The target was VapC from Pseudomonadota, a ribonuclease of the kind found in bacterial toxin–antitoxin systems. Its binding site was a mostly helical surface, with nonpolar side chains bordered by charged residues and short loops.

Target sequence: MRYVDTSVLLAYLTPEAGSLAAETFMVSSGEPLAISSWTEVELLSALGVKIRTRQLSKVSAHDVVDTYSRIVSPHLHRIDVDDADHRQAVILLEGWRTTLRASDGLHLAIAAAHEATVFTFDRGMASAGAMLGIPVQLLA

The starting design was a 63-residue minibinder: NEIFLIVALLRALLFSPPDSDDDDFEEAKDRLKKALHSFSPHLGPEIKELIDRQLRRFRRRRR

This is the structural model for those sequences.
């Protein structure tokens, strides 16, 4: 299972420096692509940042949400987040050996519970995965 | 997976720079139309209308 981090999903749906790499990854054949309900929360939050920083109009953000919800997400494996995932995220953050933020820790907890490899543009998440023994692959 | 390619083409069209060549835009639009036609048996009419609505709004903005 290939767990798609929010940074990759955002670059796939909106123009980013990594859009071509995200496209190549999403189109590639392989194990099923997955996201979680947490990924969807972060996508909406990131679109809000783009609106407030005038990178994206509100109309365009609504178009992105419609494209995601009606076209993309039906072809993704959607993971529901539960309380066990939150407890595991606390365990991963304990010891403060990584630079993980709470949101990233939750992604790693969800992916580990489903034996998924995380795909991300975030170097901090990739470094944390290596340290914690959770498969994380950095996209170029 | 052809659906993910269709979405990538749609993103490229919808976020094209305003100063891009009109011939380049029409070519990209033709690529999307061909991909949609090829995948059409797997798309409901509501998805096709969604894509058309987004493209109509973008075209008005380029005028």
């Amino acid at each position: 299972m290939r767990y798609v981090d929010t940074s990759v999903l955002l670059a796939y749906l909106t123009p980013e420096a990594g859009s071509l790499a995200a496209e190549t990854f999403m189109v590639s054949s392989g194990e099923p692509l997955a996201i979680s309900s947490w990924t969807e929360v972060e996508l909406l939050s990131a679109l809000g940042v783009k609106i407030r920083t005038r990178q994206l109009s509100k109309v365009s953000a609504h178009d992105v949400v419609d494209t995601y919800s009606r076209i993309v997400s039906p072809h993704l494996h959607r993971i529901d987040v539960d309380d066990a995932d939150h407890r595991q995220a606390v365990i991963l953050l304990e010891g403060w050996r990584t630079t993980l933020r709470a949101s990233d820790g939750l992604h790693l907890a969800i992916a580990a519970a489903h034996e998924a490899t995380v795909f991300t543009f975030d170097r901090g998440m990739a470094s944390a995965g290596a340290m914690l023994g959770i498969p994380v692959q950095l996209l170029a | 997976n052809e659906i993910f390619l269709i979405v990538a083409l749609l993103r490229a069209l919808l976020f094209s720079p305003p100063d891009s060549d009109d011939d380049d835009f029409e070519e990209a639009k033709d690529r999307l139309k061909k991909a949609l036609h090829s995948f059409s048996p797997h798309l409901g009419p509501e998805i096709k209308e969604l894509i058309d609505r987004q493209l109509r709004r973008f075209r008005r903005r380029r005028r």

All structures and effects on binding described here were computed, not measured.

At the start, the binder's first helix placed F4 among target Y12, M26, V27, L33, H75 and L76, paired R11 with target E23, and rested F15 against target P15, L56, S60 and V64. Its third helix lay along the target helix bearing D63, T67, R70 and I71. Each trial edited the binder in its best form so far, called the baseline.

Trial 1, F4Y+R11N+E46Q, was predicted to be severely damaging. The binder could not be placed reliably, so only the old contacts offered clues. Tyrosine added a hydroxyl where binder F4 had occupied a largely nonpolar pocket, while asparagine lacked the reach and charge that let binder R11 pair with target E23. Either seemed a likelier cause than the edit to binder E46, which had only grazed target R70. The starting design remained the baseline.

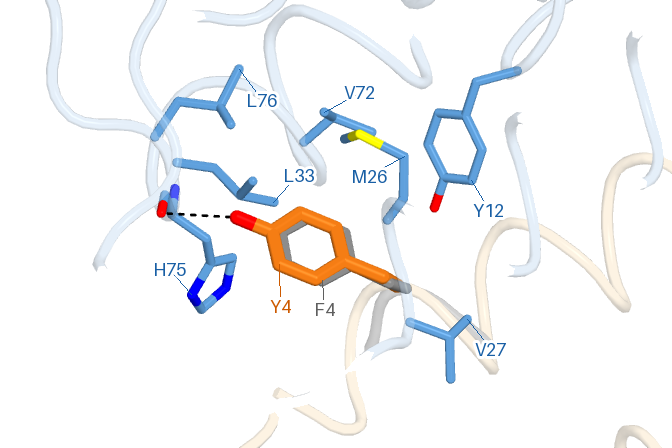
F4Y is shown near target Y12, M26, L33 and H75, with the old side chain gray, the new one orange and target residues blue. Throughout, dashed lines are the polar contacts of just the one model drawn; some don't hold up in repeat predictions, and the text doesn't count them.

Trial 2 made I3F+R11K+Q54M, and predicted binding was stronger. Binder K11 kept arginine's salt bridge to target E23 and hydrogen bond to the Y12 backbone, and added hydrogen bonds to target S19 and the backbone of A11 and T14. Lysine's compact ammonium group may have fitted this cluster of oxygen atoms better than arginine's broad, flat tip. Binder F3 lay against target I71 and H75 as isoleucine had, while binder M54 stayed on target D63 but gave up glutamine's hydrogen bonds. No edit was tested alone, and all three entered the baseline.

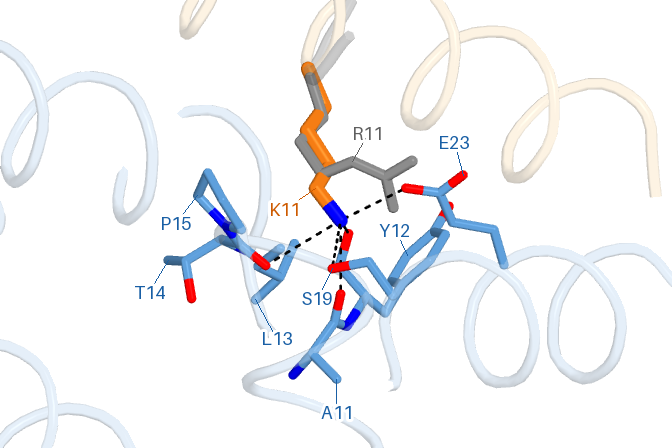
R11K is shown with target A11, Y12, T14, S19 and E23.

In trial 3, A8I+L50F+R57K outperformed the baseline in silico. Binder L50 had touched target R70 and I71, and the wider phenylalanine ring also covered D66 and T67. Binder I8 reached target Y12 as well as E23, and binder K57 preserved the salt bridge to target D63. The larger nonpolar side chains plausibly filled spare room, outweighing some lost contact with target V27 and between binder I47 and target I71. These edits were carried forward together.

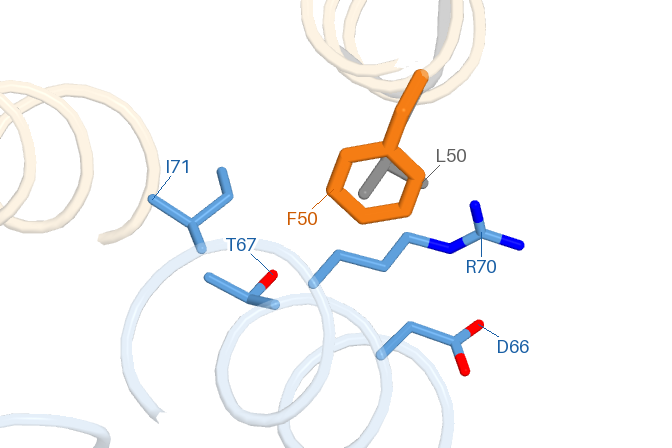
L50F is shown with target D66, T67, R70 and I71.

Trial 4, I47W+R53Q+F58N, gave much weaker predicted binding and was dropped. Binder W47 gained contact with target I71, but binder F3 lost it, suggesting that the bulky indole disturbed nearby packing. Binder Q53 removed a positive charge close to target R70, yet any relief was insufficient. Binder F58 had scarcely met the target, so if asparagine hurt there, it may have done so by weakening the binder's own helix.

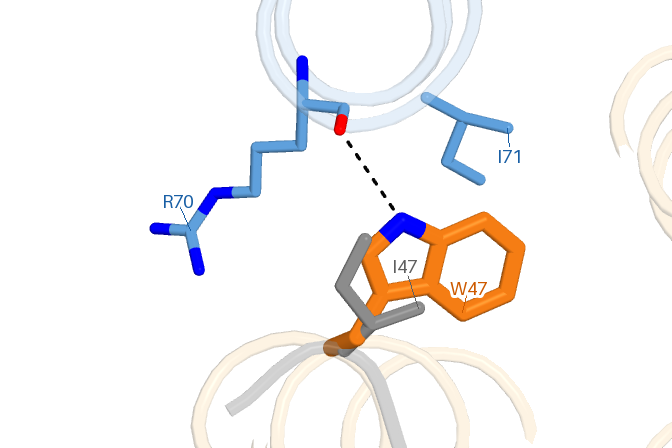
I47W is shown beside target R70 and I71.

The edits of trial 5, F4M+F50L+R53E, were predicted to be harmful and were not kept. Binder M4 retained the backbone hydrogen bond to target Y12 and touched V27, but no longer reached L33 or L76. Binder L50 let go of target D66 and T67. Binder E53, though opposite in charge to target R70, formed no lasting pair with it. The pattern suggested that aromatic rings covered both patches better than these aliphatic side chains.

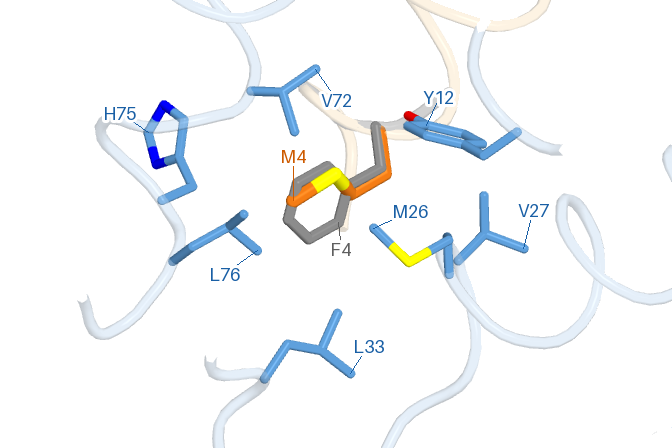
F4M is shown among target Y12, M26, L33, H75 and L76.

Trial 6 introduced F3V+L5I+K48V, which was predicted to be tolerated, with no clear gain. Binder V3 still met target I71 and H75, so a ring appeared dispensable there. Binder I5 settled against target V27, and binder position 48 stayed out of the interface with either residue. The baseline was unchanged.

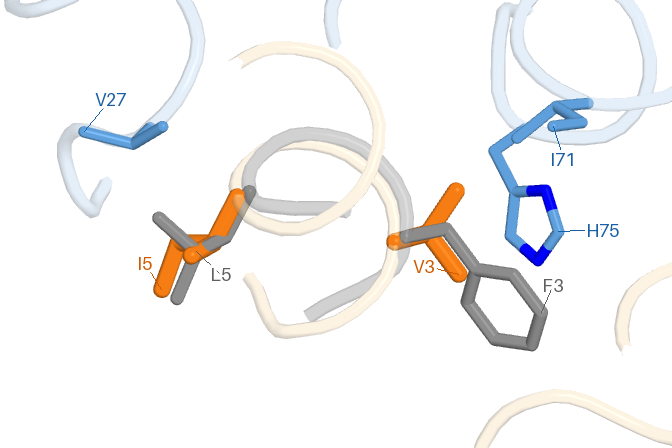
F3V and L5I are shown with target V27, I71 and H75.

With F4Y+F15K+F50M, trial 7 underperformed badly in silico and was discarded. No dependable model of the complex emerged, as in the earlier trial containing F4Y, which cast suspicion on the hydroxyl without isolating it. Lysine also put a charge where binder F15 had lain against target T14, P15, L56 and V64, and methionine removed the ring at binder position 50.

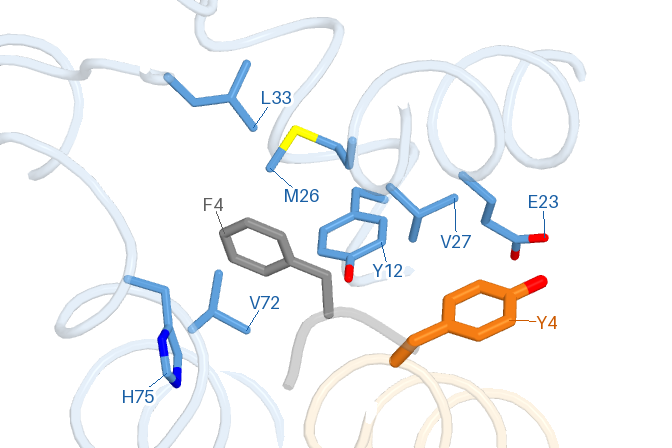
F4Y is shown with target Y12, E23, M26, V72 and H75.

Trial 8, L5I+F15S+F50T, was predicted to be very harmful. Binder S15 only brushed target P15, and binder T50 held on to target R70 alone. A new salt bridge between binder E46 and target R70 did not make up the difference. Since L5I had been part of a tolerated set, replacing both rings with small polar groups was the likelier cause. The baseline stood.

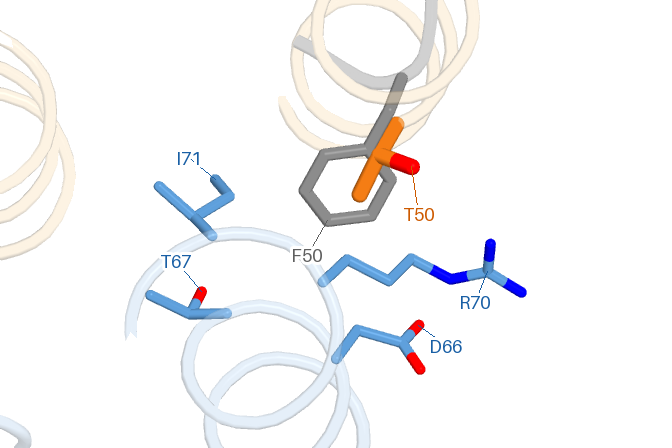
F50T is shown with target D66, T67, R70 and I71.

Trial 9 combined F3T+L14S+K57N, and predicted binding was far weaker. Binder T3 still touched target I71 and H75. However, binder S14 lost leucine's packing against target S60 and D63, binder N57 lost the salt bridge to target D63, and binder F15 slipped off target V64. A loosened hold around target D63 offered a reasonable explanation, and none of the edits was retained.

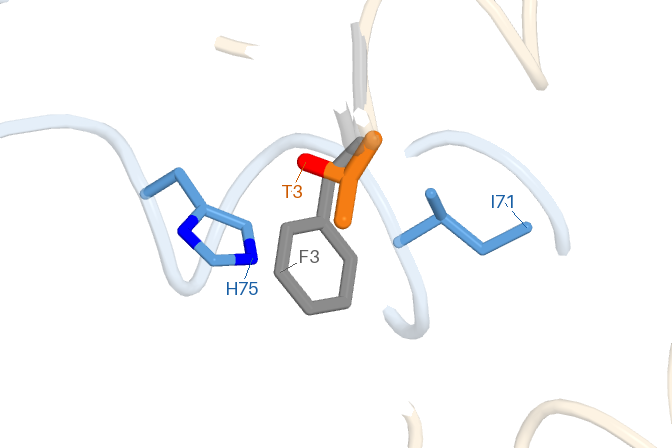
F3T is shown beside target I71 and H75.

In trial 10, N1P+L14M+F58Y was predicted to be advantageous. Binder F58 had only skimmed target D63, whereas tyrosine, with its added hydroxyl, formed a hydrogen bond to it. An aspartate is a natural partner for a hydroxyl, unlike the mostly nonpolar surroundings of binder position 4. Binder M14 kept contact with target D63 but not S60, and binder P1 lightly touched target V27. Binder M54 and R61 lost their contacts with target D63. The new hydrogen bond may have contributed, but the gain belonged to the whole set, which became part of the baseline.

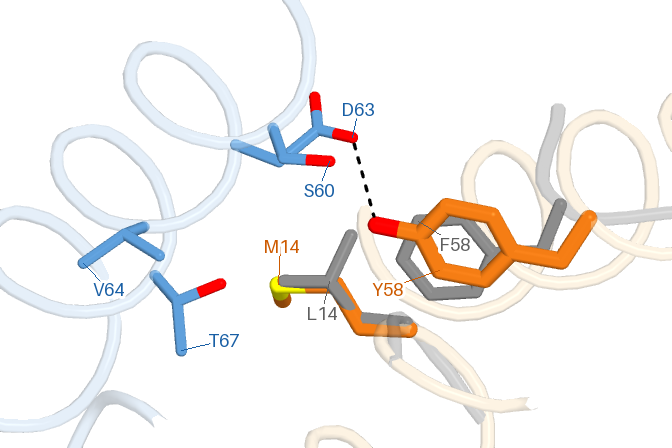
L14M and F58Y are shown with target S60, D63, V64 and T67.

Trial 11, P18K+S20V+I47G, was predicted to be harmless but brought no improvement, so the baseline stayed. Binder positions 18 and 20 sat in a loop that did not engage the target before or after. Binder G47 gave up most of isoleucine's contact with target I71. That contact was perhaps minor, or was offset by gains such as a backbone hydrogen bond between binder E2 and target V27.

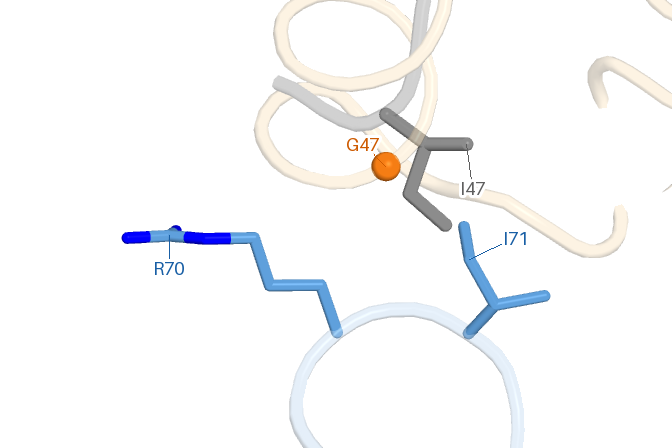
I47G is shown near target R70 and I71.

Predicted binding was much weaker for trial 12's S20V+H42E+L55A, which was set aside. None of these binder positions had a persistent target contact in either form, so direct contacts did not explain the result. Binder L55 may have supported the fold, and removing it could have shifted the helices. Consistent with a shift, binder F3 and I47 both left target I71.

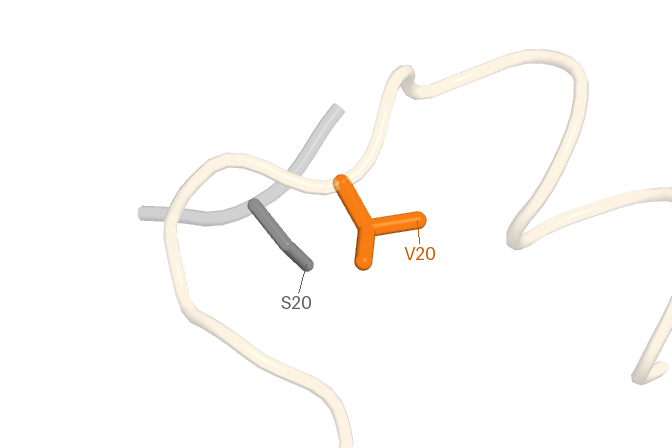
S20V is shown with no target residue close enough to draw.

Trial 13 made F3I+K11A+F50L, a set predicted to be highly damaging. Binder A11 lost lysine's entire network of hydrogen bonds and its salt bridge to target E23, leaving faint contact with target L13. Binder I3 kept the same partners as phenylalanine, while binder L50 no longer covered target T67. Those two edits restored starting residues, so the missing lysine was the leading suspect, though they may have added to the cost. The baseline was kept.

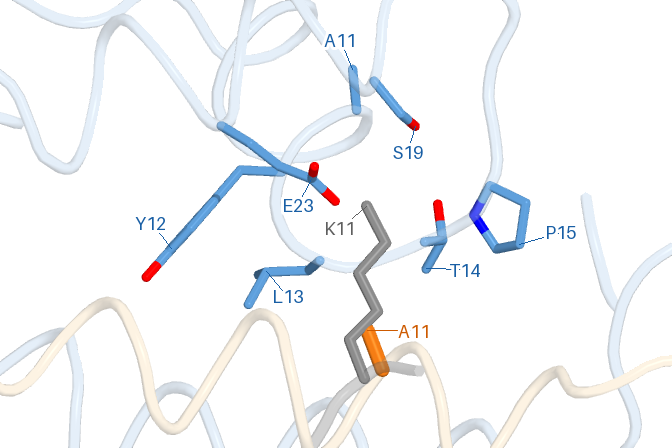
K11A is shown with target A11, Y12, L13, T14, S19 and E23.

In trial 14, F3R+F4I+I51W underperformed by a wide margin in silico and was rejected. Binder I4 touched target Y12, E23 and V27 but lost M26, L33, V72, H75 and L76, along with the hydrogen bond to Y12. The short, branched side chain apparently could not fill the pocket. Binder W51 lost isoleucine's contact with target I71, and a new hydrogen bond from binder R3 to target H75 did not rescue the design.

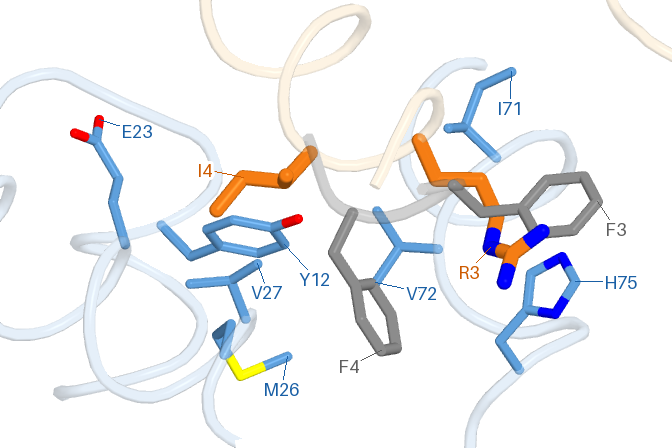
F4I and F3R are shown with target Y12, M26, V27, I71 and H75.

Trial 15, K11R+F15K+R53N, was predicted to be strongly harmful and was not adopted. The binder's placement was too uncertain for new contacts to be read. Arginine at binder position 11 had been compatible with the starting complex, whereas both designs containing F15K lacked a reliable one. A charge facing target P15, L56 and V64 was therefore the most plausible problem.

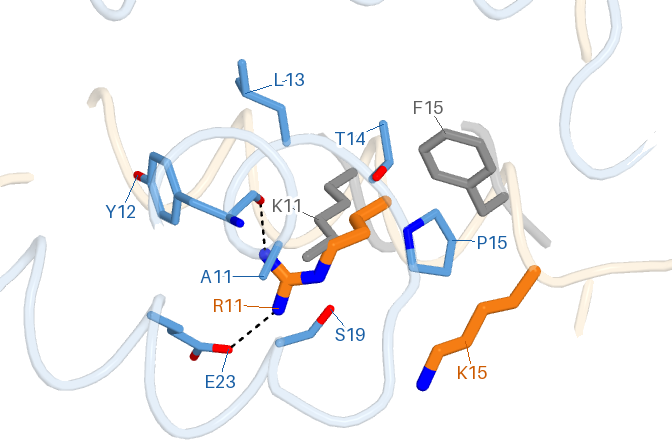
K11R and F15K are shown with target Y12, T14, P15, S19 and E23.

Trial 16 introduced F3L+F15N+H42E, and predicted binding was weaker, leaving the baseline in place. Binder L3 maintained contact with target I71 and H75, but binder N15 kept only target P15, losing T14, L56 and V64. This again suggested that the patch suited a large nonpolar group. H42E recurred with a smaller loss than in trial 12, which pointed tentatively to L55A in that earlier result.

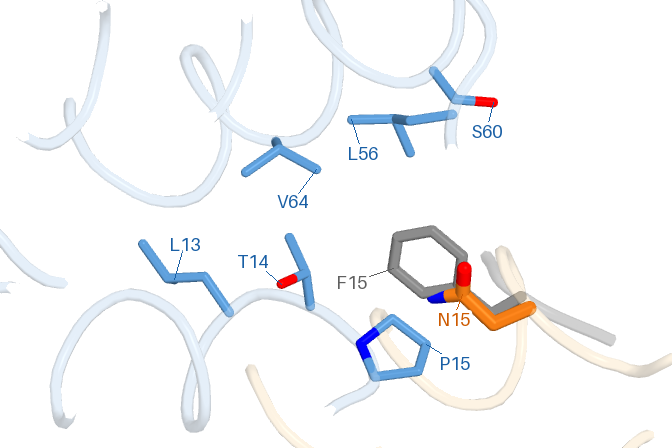
F15N is shown with target T14, P15, L56 and V64.

The best design came from trial 10 and carried N1P+I3F+A8I+R11K+L14M+L50F+Q54M+R57K+F58Y. Its predicted binding was far stronger than that of the starting design, and its interface was modelled with confidence.

Final sequence: PEFFLIVILLKALMFSPPDSDDDDFEEAKDRLKKALHSFSPHLGPEIKEFIDRMLRKYRRRRR

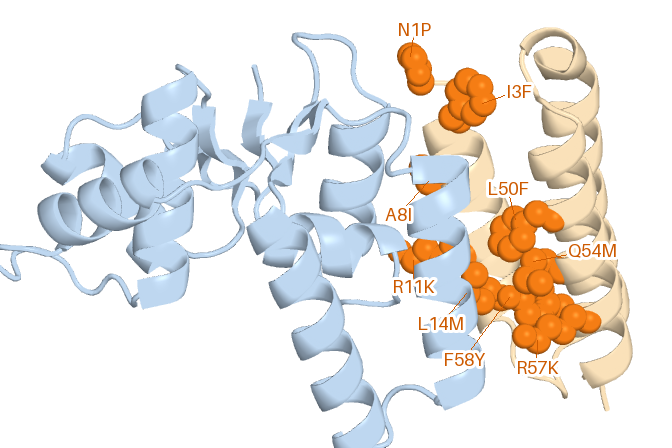
The final complex is shown with the target pale blue, the binder pale orange and the side chains that differ from the start as orange spheres.

On the binder's first helix, the predictions favored phenylalanine at position 4 for the pocket formed by target Y12, M26, L33, V72, H75 and L76, and at position 15 for the patch around target P15, L56 and V64. Between them, they favored binder K11, which joined target E23, S19 and nearby backbone oxygens, with nonpolar binder V7 and I8 against target Y12. On the third helix, they favored a ring at binder position 50 across target D66, T67, R70 and I71, and a positive charge at 57 and a hydrogen-bonding tyrosine at 58 for target D63. Binder position 3 appeared more permissive, as did loop positions 18 and 20. Because edits always came in groups, each of these preferences was an inference. The predictions argued against tyrosine or aliphatic residues at binder position 4, short side chains at 11, polar or charged ones at 15, smaller ones at 50 and tryptophan at 47 or 51, and called for caution in trimming nonpolar residues such as binder L55 even where they did not touch the target.